Q: How can a nanobody grip a surface where charged side chains sit beside exposed hydrophobic ones? The target is a glutaredoxin domain-containing protein: MSAREVKVYSTPTCPWCRKVKQFFEDNGIEYKDFNVAEDSAAREEMINKCKQLAVPTICIDGEVIVGFNEAQLKEKLGL

The starting nanobody, numbered sequentially like the target, is: QVQLQESGGGLVQAGGSLRLSCAASGSSIRNYVMDWDRQAPGKQRELVATITSSGRTKYADSVKGRFTISRDNAKNTVYLQMNSLKPEDTAVYYCNAWLFDYSYRLKEYWGQGTQVTVSS

Predicted starting complex, target first:
């Protein structure tokens, strides 16, 4: 089963957030980027749906990956 | 550390106005995003208005054009001007300060809330 929805909760100044997004772009993975630095709704979503207080946080079809864990991301995305 | 104290709530007739204040102490709010949230009985807390550290604002659709958030960093205070109040605006209003720190973790602080009651 392929992943349908990839969400990234990030801030503009976070180096690991940039690395996660670059990883997705390099692998042709569509994702939605939620800027939690200034977007209260995105922040609430990260807290309430992903149960996370740190960036980057990645949610793939409801499964949560904290930080840039390349091996875990490849496994979840079939890469 | 930031401590937040709301004031300005009360009973007001529909169509009236109230101005809420959120006085901060302990640290400057200059770098924080400041929100006003509200919670009516039996309902989930909802975001009403937000103002960023740079002064950019956003509003819930239900209050757009009627409510105005502002900040005065010199007084370490955030305001919510509420005009054309409706009974459905009845709720406890909370002030919230938040940012992601240098370790990329959320820091947030909440006030205790102030009651706004709008009678018909």
């Amino acid at each position: 089963m392929s992943a349908r929805e990839v969400k990234v909760y990030s801030t503009p100044t976070c180096p690991w957030c940039r690395k996660v997004k670059q990883f997705f772009e390099d692998n042709g993975i569509e994702y939605k980027d939620f800027n939690v630095a200034e977007d209260s709704a995105a922040r609430e979503e990260m807290i309430n749906k992903c149960k996370q207080l740190a960036v980057p946080t990645i949610c793939i079809d409801g499964e949560v990956i904290v930080g840039f864990n390349e091996a875990q991301l490849k496994e979840k995305l079939g890469l | 550390q930031v401590q937040l104290q709301e004031s300005g709530g009360g009973l007001v007739q529909a169509g009236g106005s109230l101005r809420l204040s959120c006085a901060a102490s302990g640290s400057s709010i200059r770098n924080y995003v400041m929100d006003w949230d509200r919670q009516a009985p039996g309902k989930q807390r909802e975001l009403v208005a937000t103002i960023t550290s740079s002064g950019r604002t956003k509003y819930a659709d239900s209050v757009k054009g009627r409510f105005t958030i502002s900040r005065d960093n010199a007084k370490n205070t955030v305001y919510l001007q509420m005009n054309s109040l409706k009974p459905e605006d009845t709720a406890v209003y909370y002030c919230n300060a938040w940012l992601f720190d240098y370790s990329y973790r959320l820091k947030e602080y909440w006030g205790q809330g102030t009651q706004v009651t709008v009678s018909s």

A: It has to satisfy polar groups while covering nonpolar ones. All structures and binding changes here are computed, not measured.

Q: If we introduce V33I, T52S and W98L, should we expect the binder to improve?

A: Yes, improvement is expected, and this candidate becomes the current lead. In CDR1, I33 rests against target A37 and R43, while CDR2's S52 and S54 hydrogen-bond to target E38. CDR3 loses W98's broad contact, and the framework loses a salt bridge. No single mutation can be credited.

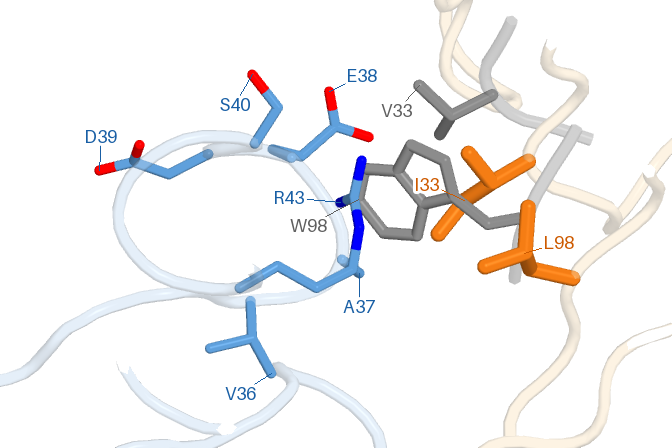
W98L and V33I near target V36 through S40 and R43, with old side chains gray, new ones orange and target residues blue. In every panel, a dashed line is a polar contact in that particular model; only those that persist from model to model count as bonds in the text.

Q: Tighter or looser binding after M34I?

A: Looser, by prediction. Neither side chain at this CDR1 position keeps contact with the target, so contacts don't explain it.

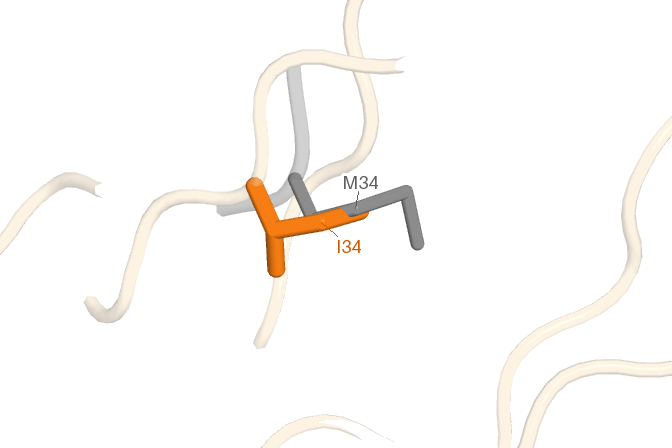
M34I, with no target residue close enough to draw.

Q: Do S52G, R56K and Y104L make the association less stable?

A: Yes, much less stable in the model, with no reliable pose. Glycine lacks the hydroxyl that bonds to target E38, and leucine replaces the CDR3 ring covering target C14, P15 and V55. Either could matter.

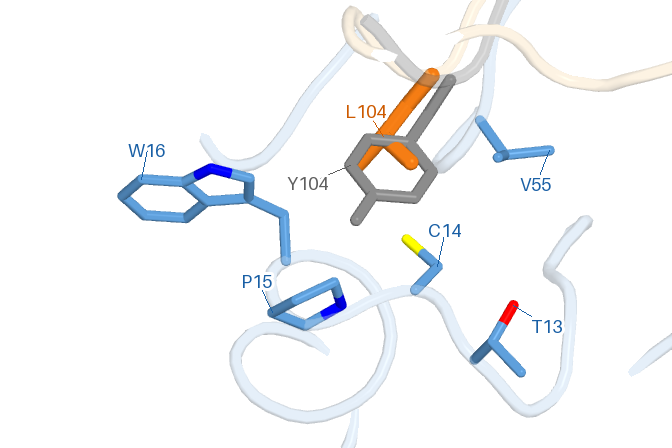
Y104L beside target C14, P15 and V55.

Q: Should S52Y, S54T and R56L improve the binder?

A: No, expect a steep decline. No convincing complex emerges, but all three alter CDR2 around target E38, where extra bulk may disrupt the two serine hydrogen bonds.

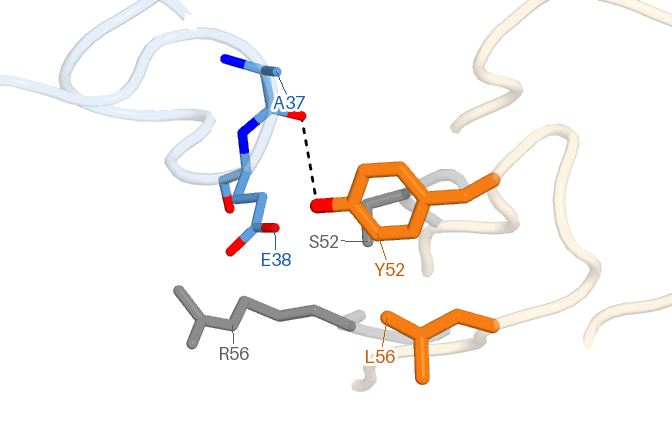
S52Y and R56L near target A37 and E38.

Q: Tighter or looser with S52G, S54N and F100D?

A: Far looser, the model says, and the pose is uncertain. Both serines go, and CDR3's F100, which sits against target T11, V36, M46 and V55, becomes a charge that would be costly to bury.

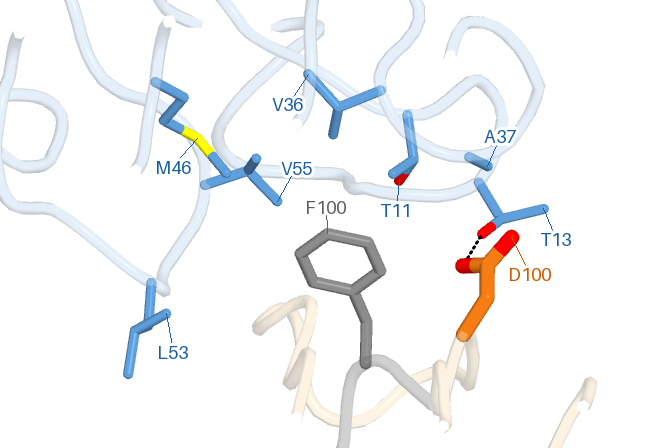
F100D among target T11, V36, M46 and V55.

Q: Do F100T, R105M and L106W destabilize the complex?

A: Yes, severely by prediction, leaving no dependable pose. In CDR3, R105 lies against target L53, and L106 fits among target R43, I47 and L53. Shrinking F100 while enlarging L106 plausibly spoils the fit.

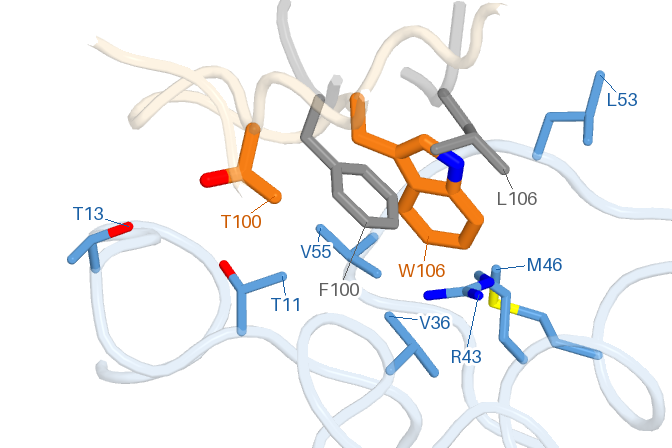
L106W and F100T near target V36, R43, M46 and L53.

Q: Would S54D and R105Y be an improvement?

A: No, a large decline is expected, with the placement unresolved. Aspartate puts negative charge where serine bonded to target E38, which may repel it, though tyrosine could also disturb the contact with target L53.

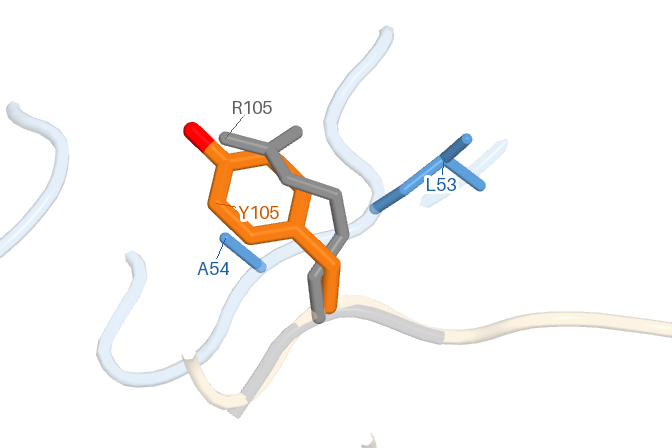
R105Y beside target L53 and A54.

Q: Does binding tighten or loosen with S53A and K58D?

A: It is predicted to tighten greatly, and this becomes the current lead. In CDR2, K58 only grazed target S40 and A41, whereas D58 hydrogen-bonds to that serine. Binder R56 also gains a bond to the backbone of target E38, while A53 makes no lasting contact. The new bonds are a plausible cause, but neither mutation is tested alone.

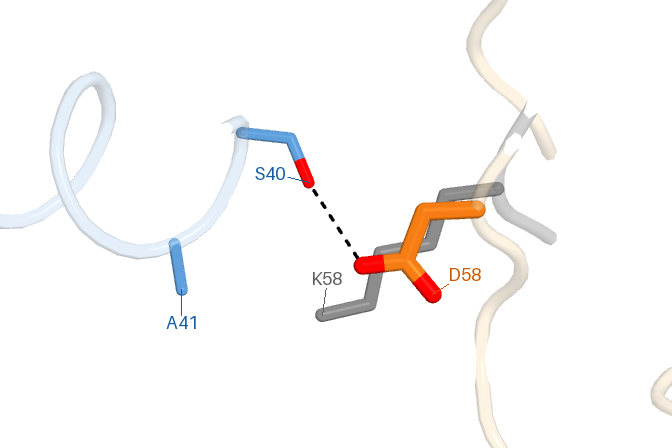
K58D beside target S40 and A41.

Q: Does E108R make the association less stable?

A: No, it is modelled as more stable, so R108 joins the current lead. The CDR3 glutamate had no persistent contact in the preceding lead, and arginine just brushes target E44 and I47. A more favorable charge near that acid may help, although no salt bridge appears.

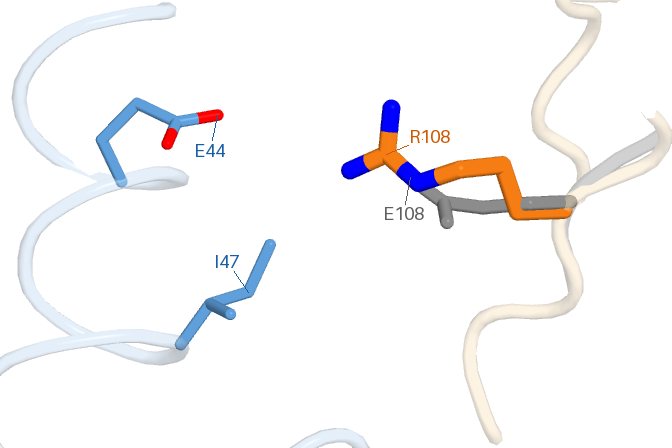
E108R near target E44 and I47.

Q: Should we expect improvement from I33V, S52I and L98V?

A: No, expect a large decline. V33 barely reaches target A37 and R43, and the hydrogen bonds from positions 52 and 54 to target E38 vanish, as does binder T50's to R43. New salt bridges and V98's contact with target R43 apparently cannot compensate.

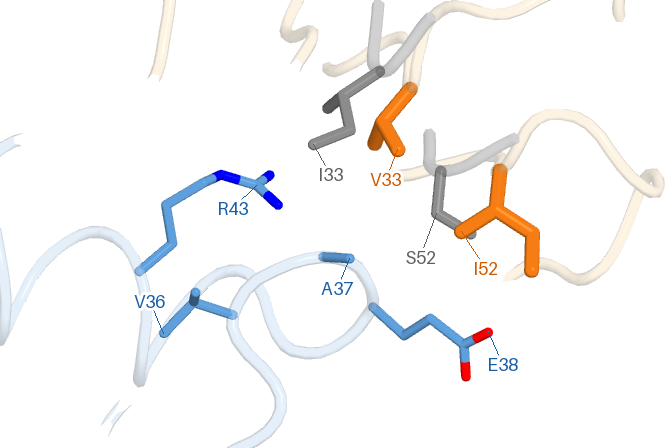
I33V and S52I near target A37, E38 and R43.

Q: Tighter or looser after S52F?

A: Looser, as computed. The ring spreads across target A37 through S40 but cannot hydrogen-bond to E38. Binder I33 and T50 also lose their contacts with target R43, although salt bridges form elsewhere. This suggests that a small hydroxyl suits position 52 better than extra surface.

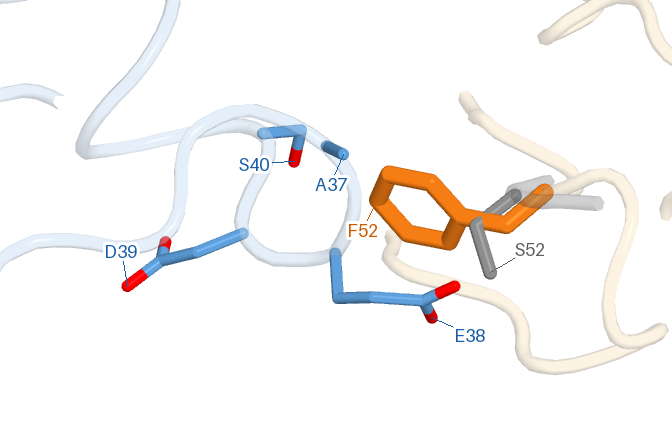
S52F against target A37, E38, D39 and S40.

Q: Is the association less stable with I33D, F100H and R105F?

A: Yes, far less in the prediction, which finds no trustworthy pose. Two hydrophobic contacts, I33 and F100, turn polar, and the residue against target L53 changes too. Their shares of the loss are unknown.

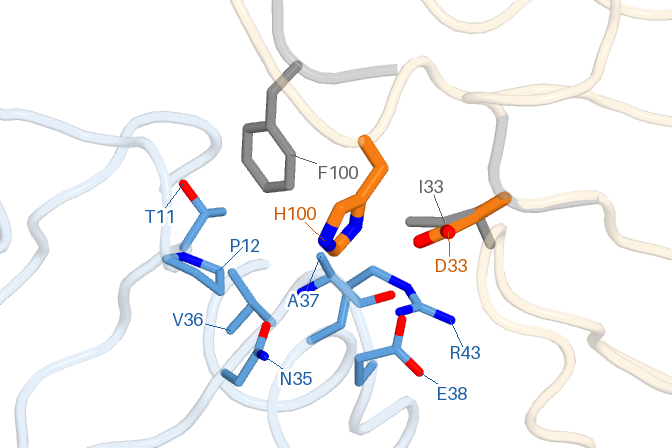
F100H and I33D, laid onto the earlier design's pose, near target T11, V36, A37 and R43.

Q: If we introduce I33V and L106H, should the binder improve?

A: No, expect a sharp decline, without a credible pose. Valine shortens the reach toward target A37 and R43, and histidine brings a polar ring to target I47 and L53, probably a poor substitute for leucine.

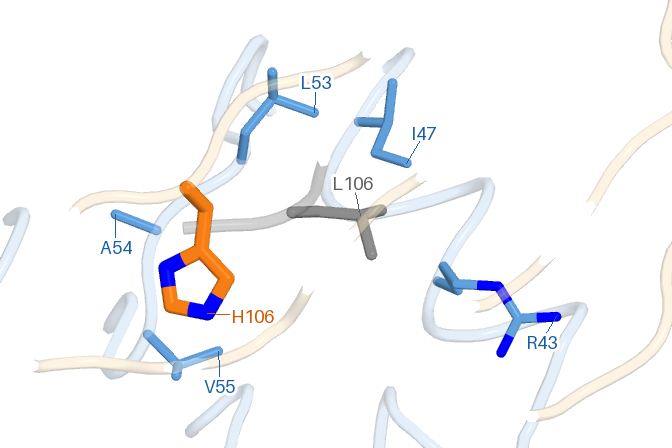
L106H near target R43, I47 and L53.

Q: Tighter or looser after S54F, R56S and L106V?

A: Much looser by prediction, and no pose stands out. Two side chains that hydrogen-bond to target E38 are replaced, and valine may be too short to fill the space L106 occupies.

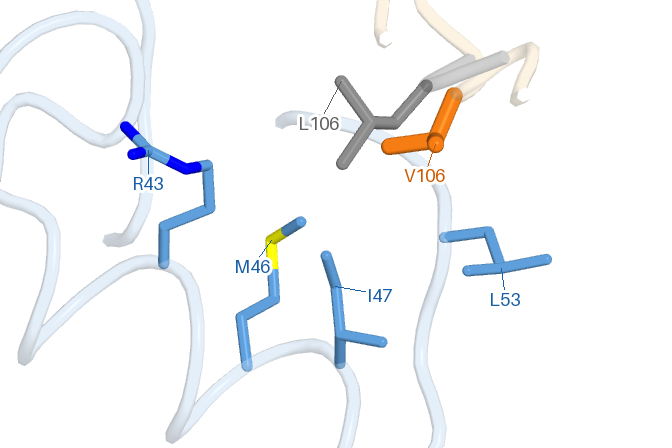
L106V near target R43, M46, I47 and L53.

Q: Does L98W destabilize the association?

A: Yes, computed stability falls. Leucine only skims target R43, and the restored tryptophan lies against target I47 rather than regaining its original contacts. The contacts alone don't explain the decline.

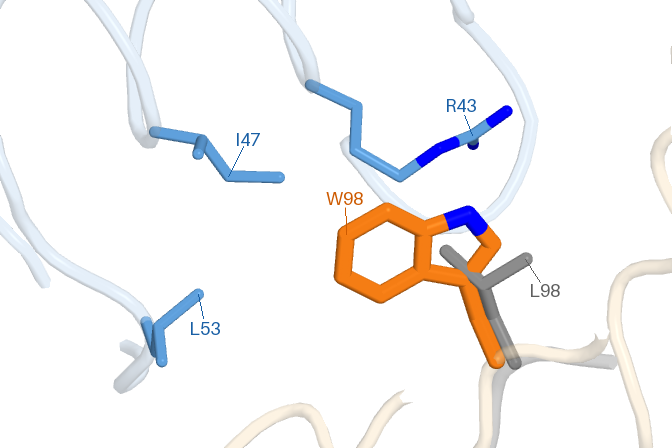
L98W near target R43, I47 and L53.

Q: Should F100L improve the binder?

A: No, a large decline is expected. Leucine still touches target T11 and V55 but loses V36 and M46, and binder S52 stops packing against target E38. Hydrophobicity alone seems insufficient without the ring's size and shape.

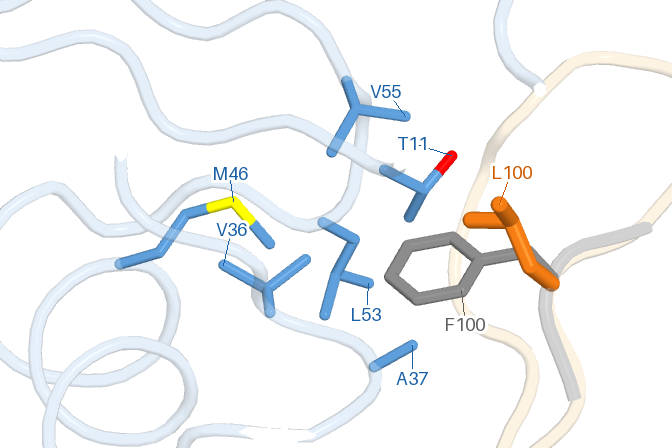
F100L among target T11, V36, M46 and V55.

Q: Tighter or looser with I33L and D35Y?

A: Far looser in the model. L33 leaves target A37 and R43 and merely grazes E44, while Y35 loses aspartate's slight contact with R43. Binder Y104 gains a bond to the backbone of target T13, but R56 loses its bond to E38, suggesting that the binder shifts.

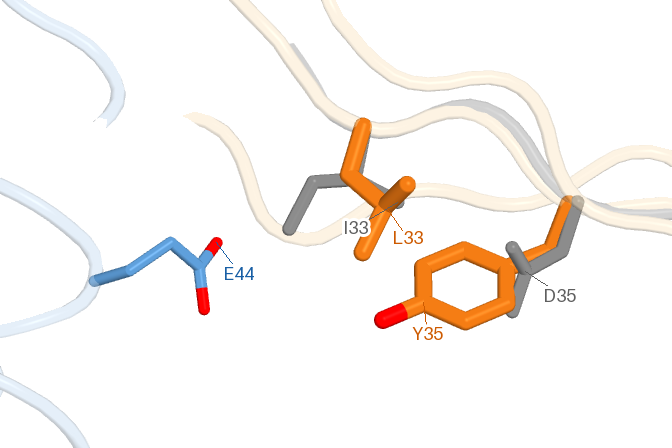
I33L and D35Y near target E44, with the old binder laid onto the new pose.

Q: Do D35Q, S52R and D58L make the association less stable?

A: Yes, much less by prediction, with no settled pose. Leucine cannot keep D58's hydrogen bond to target S40, and arginine, despite complementing target E38 in charge, may be too large for position 52.

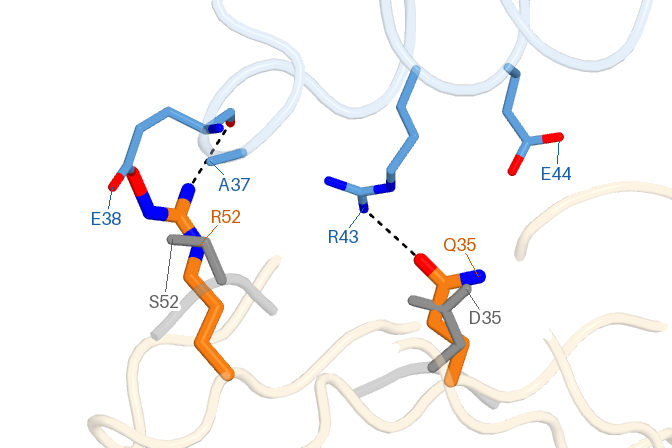
S52R and D35Q near target A37, E38, R43 and E44.

Q: Which design comes out best?

A: The one carrying V33I, T52S, S53A, K58D, W98L and E108R. Its interface is confidently modelled, and it is predicted to bind far better than the start: QVQLQESGGGLVQAGGSLRLSCAASGSSIRNYIMDWDRQAPGKQRELVATISASGRTDYADSVKGRFTISRDNAKNTVYLQMNSLKPEDTAVYYCNALLFDYSYRLKRYWGQGTQVTVSS

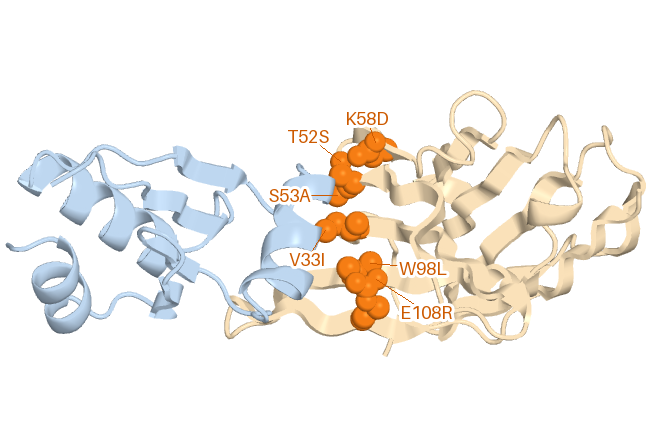
The final complex, with the target pale blue, the binder pale orange and side chains that differ from the start as orange spheres.

Q: What does this target want from a binder?

A: The predictions favor a polar CDR2 paired with a hydrophobic CDR3. Small hydroxyls at binder positions 52 and 54 bond to target E38, with R56 reaching its backbone. Binder T50 bonds to target R43, D58 bonds to target S40, and I33 covers target A37 and R43.

In CDR3, they favor F100's ring against target T11, V36, M46 and V55, Y104 over target C14 and P15, and L106 among target R43, I47 and L53, with R105 alongside. The backbones of binder Y104 and L106 bond to target V55 and L53, respectively. Arginine is preferred to glutamate at 108.

They argue against bulk at 52, tryptophan at 98, a smaller side chain at 100 and isoleucine at 34. Support for the other preferences is less direct, since those positions change only in combination or not at all.